Designing a minibinder against a Robiginitomaculum Transfer Agent protein

An arginine, long and positively charged, stands at the edge of a largely hydrophobic, helical surface on the Transfer Agent protein from Robiginitomaculum sp. That surface is the target of a 78-residue minibinder. Every structure and outcome here is a computer prediction of the interface, and none is a laboratory measurement.

Target sequence: MSTINRPRGETGLCINGKTYALCLTLGALAQIETVLETSSLDDLSARLRQLRAADVLMVLEALLMGGGNPLSEAELQAANIDPAQTASAIAQAFSSAMKDI

Starting binder: SPKIKKEVIEKLKKLKSLEDIIEYIEEIAKSLGKKEAKEKLQIIKEYVENGEFDVDGNPFNDGLIIFLLNVILEELSQ

Here is the predicted structure of the unmutated complex.
Amino acid sequence: MSTINRPRGETGLCINGKTYALCLTLGALAQIETVLETSSLDDLSARLRQLRAADVLMVLEALLMGGGNPLSEAELQAANIDPAQTASAIAQAFSSAMKDI
Amino acid sequence: SPKIKKEVIEKLKKLKSLEDIIEYIEEIAKSLGKKEAKEKLQIIKEYVENGEFDVDGNPFNDGLIIFLLNVILEELSQ
Repeated sequence: MSTINRPRGETGLCINGKTYALCLTLGALAQIETVLETSSLDDLSARLRQLRAADVLMVLEALLMGGGNPLSEAELQAANIDPAQTASAIAQAFSSAMKDI
Repeated sequence: SPKIKKEVIEKLKKLKSLEDIIEYIEEIAKSLGKKEAKEKLQIIKEYVENGEFDVDGNPFNDGLIIFLLNVILEELSQ
């Protein structure tokens, strides 16, 4: 059973019966900004409003890397991933990181 | 419906954090029939898109809410 450390900004997502940590680290944020072609948090927020269910995997890939459990895009496409559950976990990971500190 | 819209907006105004709003959205999606869930979630989406709702004064949170809503609404439409 995986342990999720929410005070460190981790959130959990179950993929193929295993729980993975998601974390919006600086490296994950840089990857997300690169993939979505954004250069500020305002740009990122606007771009997120435009994403659809099919776009969820590229954000997830970055957050998995930030959580220490990188999976490739091919592995993610082969996995049985619920887009709504994934979008919720993504939003929670961002929320945890933005709480301050 | 105007009654449902008022209910949803009044509930939203009582929520204090992005996490609470995410939980409310999840509860709607999980516990209601498809049609009722879509109506309530669309109301939330329009309220946020029109700039009438602002969590903690952080426009980034609005983007996260819209992202989540778009994904869930797409799934409910299948």

The binder meets the target mainly through its second and fourth helices. Each mutant is made from the working design, the best so far, and compared with it. Substitutions are always in the binder.

Mutant 1. What does Phe67Leu do in the fourth helix? Result: it scores about level with the working design and is not kept. The phenylalanine lies against the target's Leu48, Leu51, Val56, Ala87 and Ile90, while the shorter leucine retains only Leu48 and Leu51. Binder Leu64 picks up target Ala91, which may offset some of the loss.

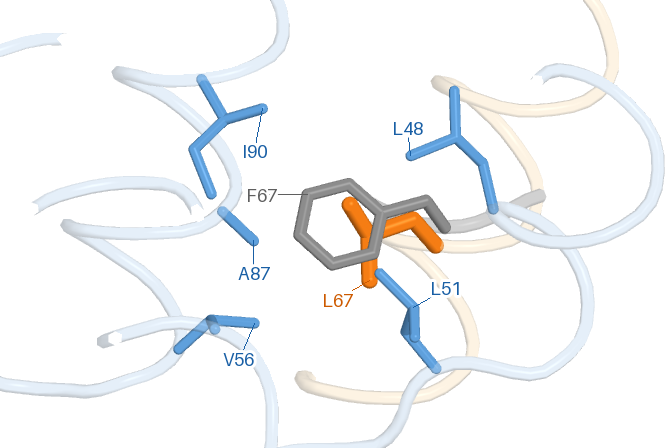
Phe67Leu beside target Leu48, Leu51, Val56, Ala87 and Ile90, with the old side chain gray, the new one orange and the target's residues blue. In every panel, a dashed line is a polar contact in that particular model; the discussion ignores those that don't recur across predictions.

Mutant 2. How does Ile66Pro, one position earlier, fare? Result: it scores far below the working design. Both side chains rest on target Arg49, but farther along the helix the binder's Val71 loses target Ala53 and its Glu75 loses target Ala84. Proline lacks the amide hydrogen that a helix needs, so it probably distorts this stretch.

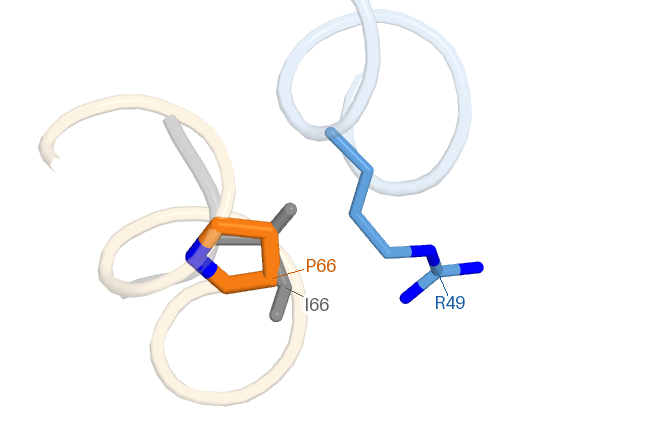
Ile66Pro beside target Arg49.

Mutant 3. What follows from Glu74Lys, near the end of the fourth helix? Result: the mutant scores far below the working design. The glutamate hydrogen-bonds to the backbone of target Ala53, whereas lysine finds no lasting partner, and the binder's Val71 and Glu75 also lose packing. Repulsion from the nearby target Arg52 is a plausible cause.

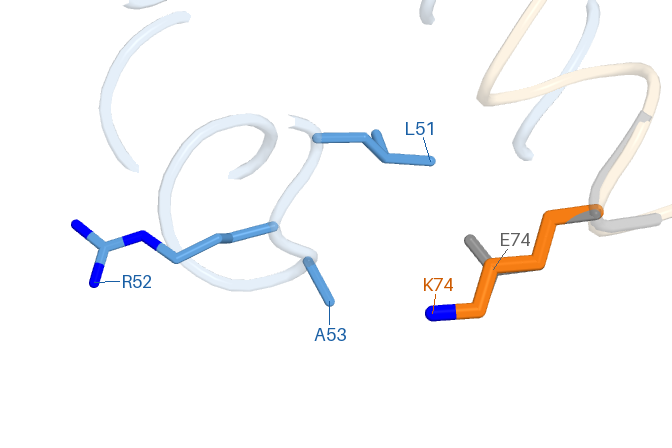
Glu74Lys with target Leu51, Arg52 and Ala53.

Mutant 4. What happens with Leu18Trp/Glu49Arg/Gly63Gln/Phe67Leu, spread over three helices? Result: the set scores far below the working design, and no reliable bound arrangement is predicted. Beforehand, binder Leu18 touches target Ser95, and the binder's Glu49 and Gly63 only graze target Arg49. Added bulk or a positive charge facing that arginine could be responsible, but the substitutions cannot be judged separately.

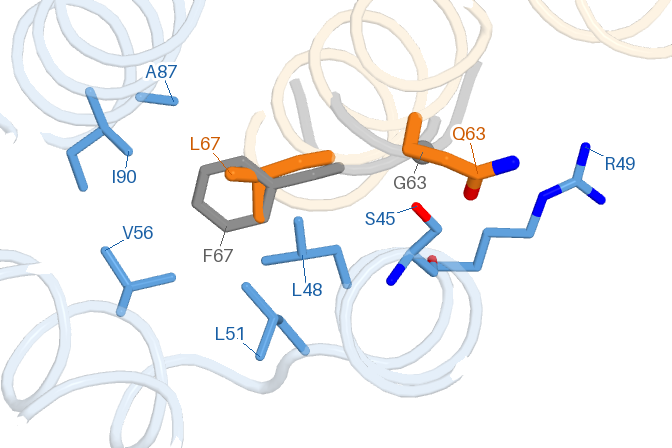
Phe67Leu and Gly63Gln with target Ser45, Leu48, Arg49, Leu51, Val56, Ala87 and Ile90.

Mutant 5. Where does Leu18Ile/Pro59Ser/Phe67Leu/Glu75His land? Result: it scores far below the working design. Binder Ile18 still touches target Ser95, and binder Ser59 keeps the backbone hydrogen bond to target Ser45. Leu67 again covers less than phenylalanine, while His75 holds target Pro83 but gives up packing and a hydrogen bond at Ala84. Phe67Leu is neutral alone, so the drop presumably involves the other substitutions.

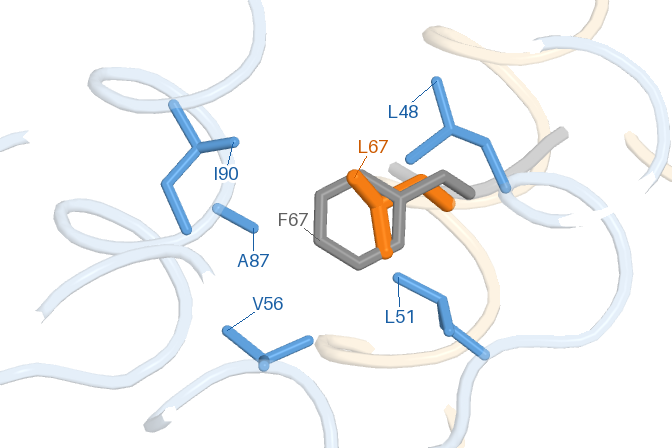
Phe67Leu with target Leu48, Leu51, Val56, Ala87 and Ile90.

Mutant 6. What about Phe67Ile on its own? Result: this mutant scores far below the working design. The phenylalanine's hydrophobic contacts give way to a complex that cannot be placed with confidence. Since leucine is the same size and is tolerated, shape is the likely problem: isoleucine branches right next to the backbone, which suits a helix less well and may fit this patch poorly.

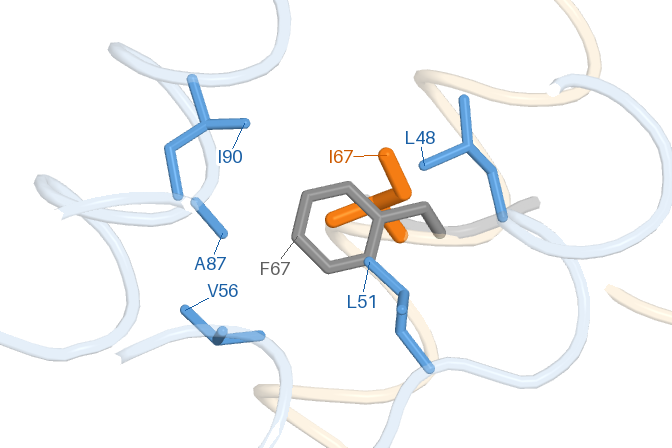
Phe67Ile with target Leu48, Leu51, Val56, Ala87 and Ile90.

Mutant 7. What does Ala29Tyr do in the second helix? Result: it scores above the working design and takes its place. Alanine makes no consistent contact, but the tyrosine reaches target Ala84, which binder Glu75 releases. Binder Glu74 also gains packing on target Ala53 and a salt bridge to Arg52. The ring seems to extend the interface over a small residue that leaves room for it.

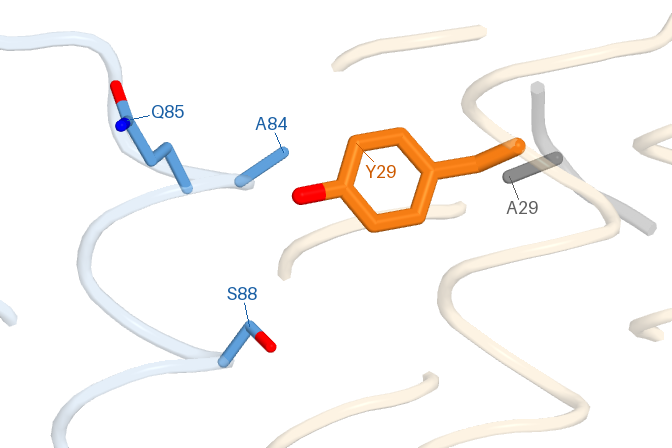
Ala29Tyr with target Ala84, Gln85 and Ser88.

Mutant 8. How does Ile22Tyr/Gly63Glu/Phe67Tyr/Glu74Met compare? Result: it scores about even with the working design, which stays. Binder Tyr22 adds hydrogen bonds to target Ser95 and the Ala91 backbone, and binder Glu63 trades a backbone bond to target Ser45 for a salt bridge with Arg49. Meanwhile Tyr67 keeps only target Leu51 and Ala87, and Met74 loses the glutamate's hold on target Arg52 and Ala53. Gains and losses may cancel.

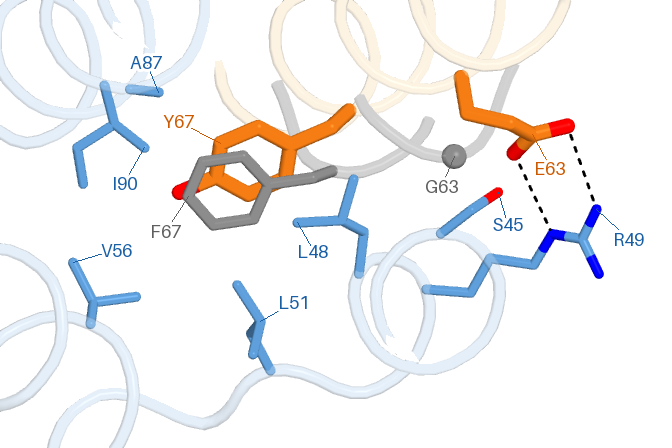
Phe67Tyr and Gly63Glu with target Ser45, Leu48, Arg49, Leu51, Val56, Ala87 and Ile90.

Mutant 9. What comes of Leu18Phe in the second helix? Result: it scores below the working design. The ring keeps leucine's contact with target Ser95 and adds Ala91. However, binder Ile22 loses that same alanine, binder Phe67 loses target Leu48, and binder Pro59 loses its bond to target Ser45. The larger side chain appears to win its contact at the expense of others.

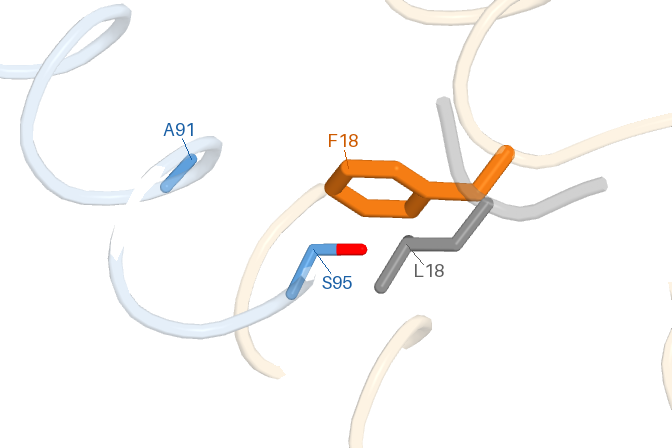
Leu18Phe with target Ala91 and Ser95.

Mutant 10. And Gly63Thr, in the fourth helix? Result: it scores on a par with the working design and is set aside. Glycine offers just a backbone hydrogen bond to target Ser45. Threonine hydrogen-bonds to Ser45 and Arg49 and nestles against both and Leu48. Yet binder Pro59 loses its bond to that serine and binder Asp62 its salt bridge to that arginine, so the target may simply be exchanging partners.

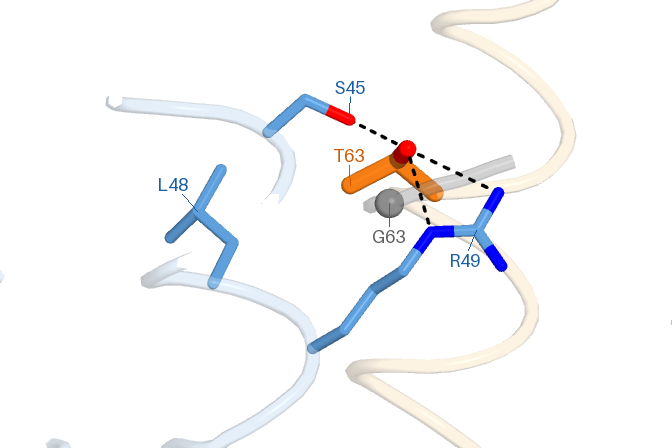
Gly63Thr with target Ser45, Leu48 and Arg49.

Mutant 11. What is the effect of Ile22Leu/Phe60Tyr/Asp62Glu/Glu75Lys? Result: the combination scores far below the working design. Binder Phe60 sits among target Leu41, Leu44, Ser45, Leu48, Phe94 and Met98, and tyrosine loses Leu44, Leu48 and Phe94. Binder Glu62 preserves the salt bridge to target Arg49, but Leu22 loses target Gln92 and Lys75 hardly reaches target Pro83. A hydroxyl in a greasy pocket is a reasonable suspect, though it is not tested alone.

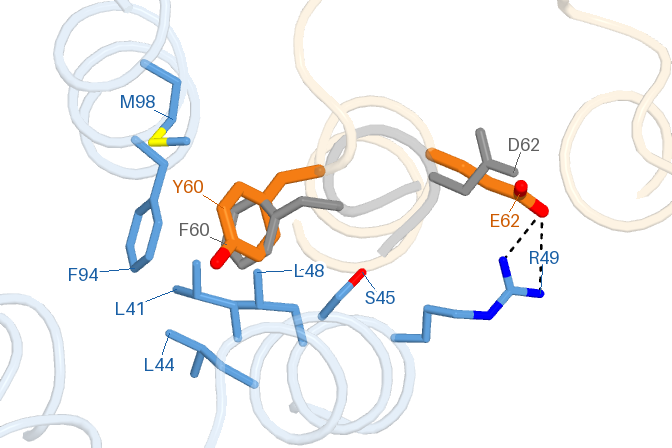
Phe60Tyr and Asp62Glu with target Leu41, Leu44, Ser45, Leu48, Arg49, Phe94 and Met98.

Mutant 12. How does Ile22Ala/Leu64Ile/Phe67Tyr/Glu74Met turn out? Result: it scores far below the working design, with no dependable model of the complex. The last two substitutions also appear in mutant 8, which holds level. Here they lack that mutant's Tyr22 and Glu63, alanine shortens the side chain that covers target Ala91 and Gln92, and isoleucine reshapes the one on target Ala91 and Phe94. Any of these differences could matter.

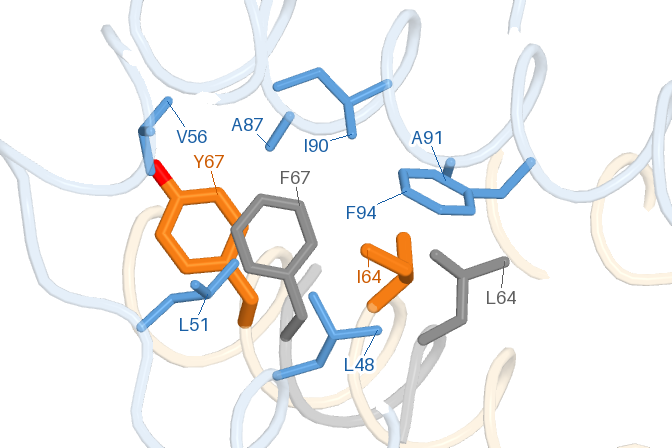
Phe67Tyr and Leu64Ile with target Leu48, Leu51, Val56, Ala87, Ile90, Ala91 and Phe94.

Mutant 13. What does Ile72Val, late in the fourth helix, bring? Result: it scores above the working design and is carried forward alongside Tyr29. Valine, one carbon smaller, touches target Ala84 just as isoleucine does, and binder Asp62 loses its salt bridge to target Arg49. These contacts do not explain the gain.

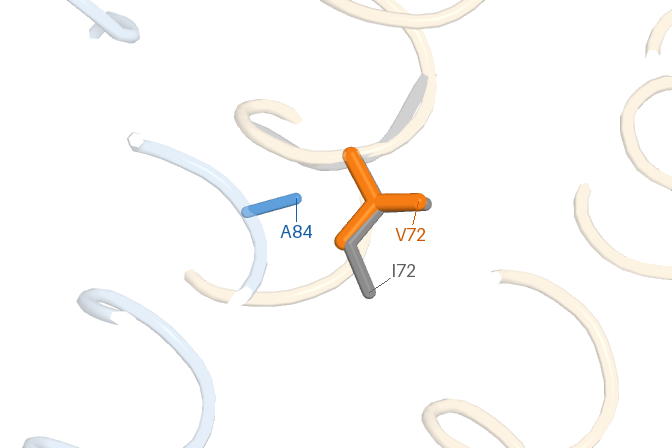
Ile72Val beside target Ala84.

Mutant 14. How does Glu26Leu play out in the second helix? Result: the mutant scores below the working design. The glutamate hydrogen-bonds to target Ser88 and Gln92. Leucine still leans on Ser88 but can make neither bond, and binder Ile22 also loses Gln92. This polar part of the target seems to prefer a polar partner.

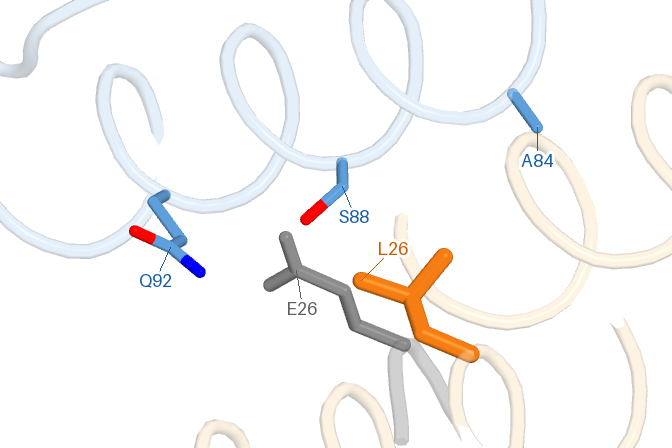
Glu26Leu with target Ala84, Ser88 and Gln92.

Mutant 15. What happens with Tyr29Ala, one turn farther along? Result: it scores below the working design. Restoring the original alanine removes the ring's contact with target Ala84, and a new hydrogen bond from binder Glu19 to target Ser95 evidently does not make up for it. This agrees with mutant 7, now with Val72 present.

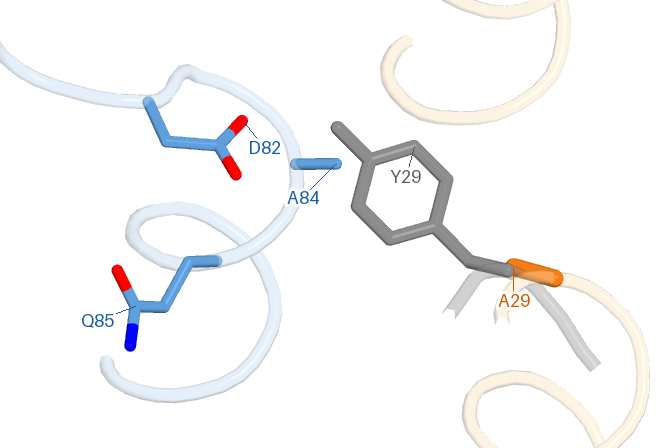
Tyr29Ala with target Asp82, Ala84 and Gln85.

Mutant 16. Where does Asp56Glu/Gly63Thr/Leu68Glu/Glu75Val stand? Result: it scores above the working design, and all its substitutions are kept. Binder Glu56, in a loop, just brushes target Lys99, where aspartate has no stable contact. Thr63 engages target Ser45, Leu48 and Arg49, which glycine only skims. Glu68 gives up leucine's contact with target Ala87 but hydrogen-bonds to Ser88, as binder Glu26 loses its bonds to Ser88 and Gln92. Val75 retains target Pro83 and Ala84 while removing a negative charge near target Asp82, and binder Tyr29 gains target Gln85. No single substitution can take the credit, and Gly63Thr alone is neutral in mutant 10.

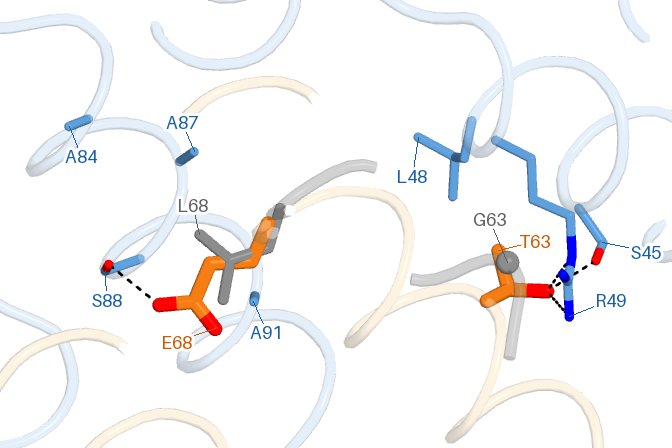
Gly63Thr and Leu68Glu with target Ser45, Leu48, Arg49, Ala84, Ala87, Ser88 and Ala91.

Mutant 16 is the best design overall. It carries Ala29Tyr/Asp56Glu/Gly63Thr/Leu68Glu/Ile72Val/Glu75Val, scores far above the starting binder and has a confidently predicted interface.

Final binder: SPKIKKEVIEKLKKLKSLEDIIEYIEEIYKSLGKKEAKEKLQIIKEYVENGEFDVEGNPFNDTLIIFELNVVLEVLSQ

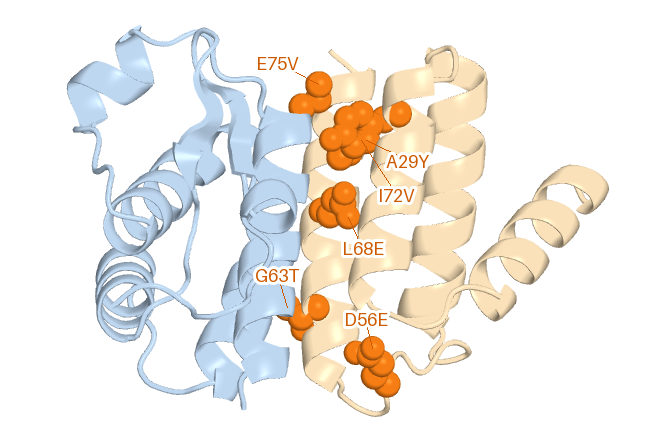
The whole final complex, with the target pale blue, the binder pale orange and the side chains that differ from the start as orange spheres.

The predictions favor a hydrophobic center on the binder's fourth helix. Binder Phe60 fills the pocket around target Leu44, Leu48 and Phe94, with Leu64 alongside, while Phe67 and Val71 cover the patch around target Val56 and Ala87. Leucine is tolerated at binder position 67. Around target Ala84, the predictions favor a tyrosine at binder position 29 and valine over isoleucine at 72.

At the edges, they favor polar partners: binder Glu74 by target Arg52 and Ala53, and hydrogen-bonding side chains facing target Ser88. Binder Thr63, Glu68 and Val75 suit their surroundings but improve the prediction only as part of a group. The substitutions to avoid are proline at binder position 66, isoleucine at 67 and lysine at 74, followed by phenylalanine at 18, leucine at 26 and alanine at 29.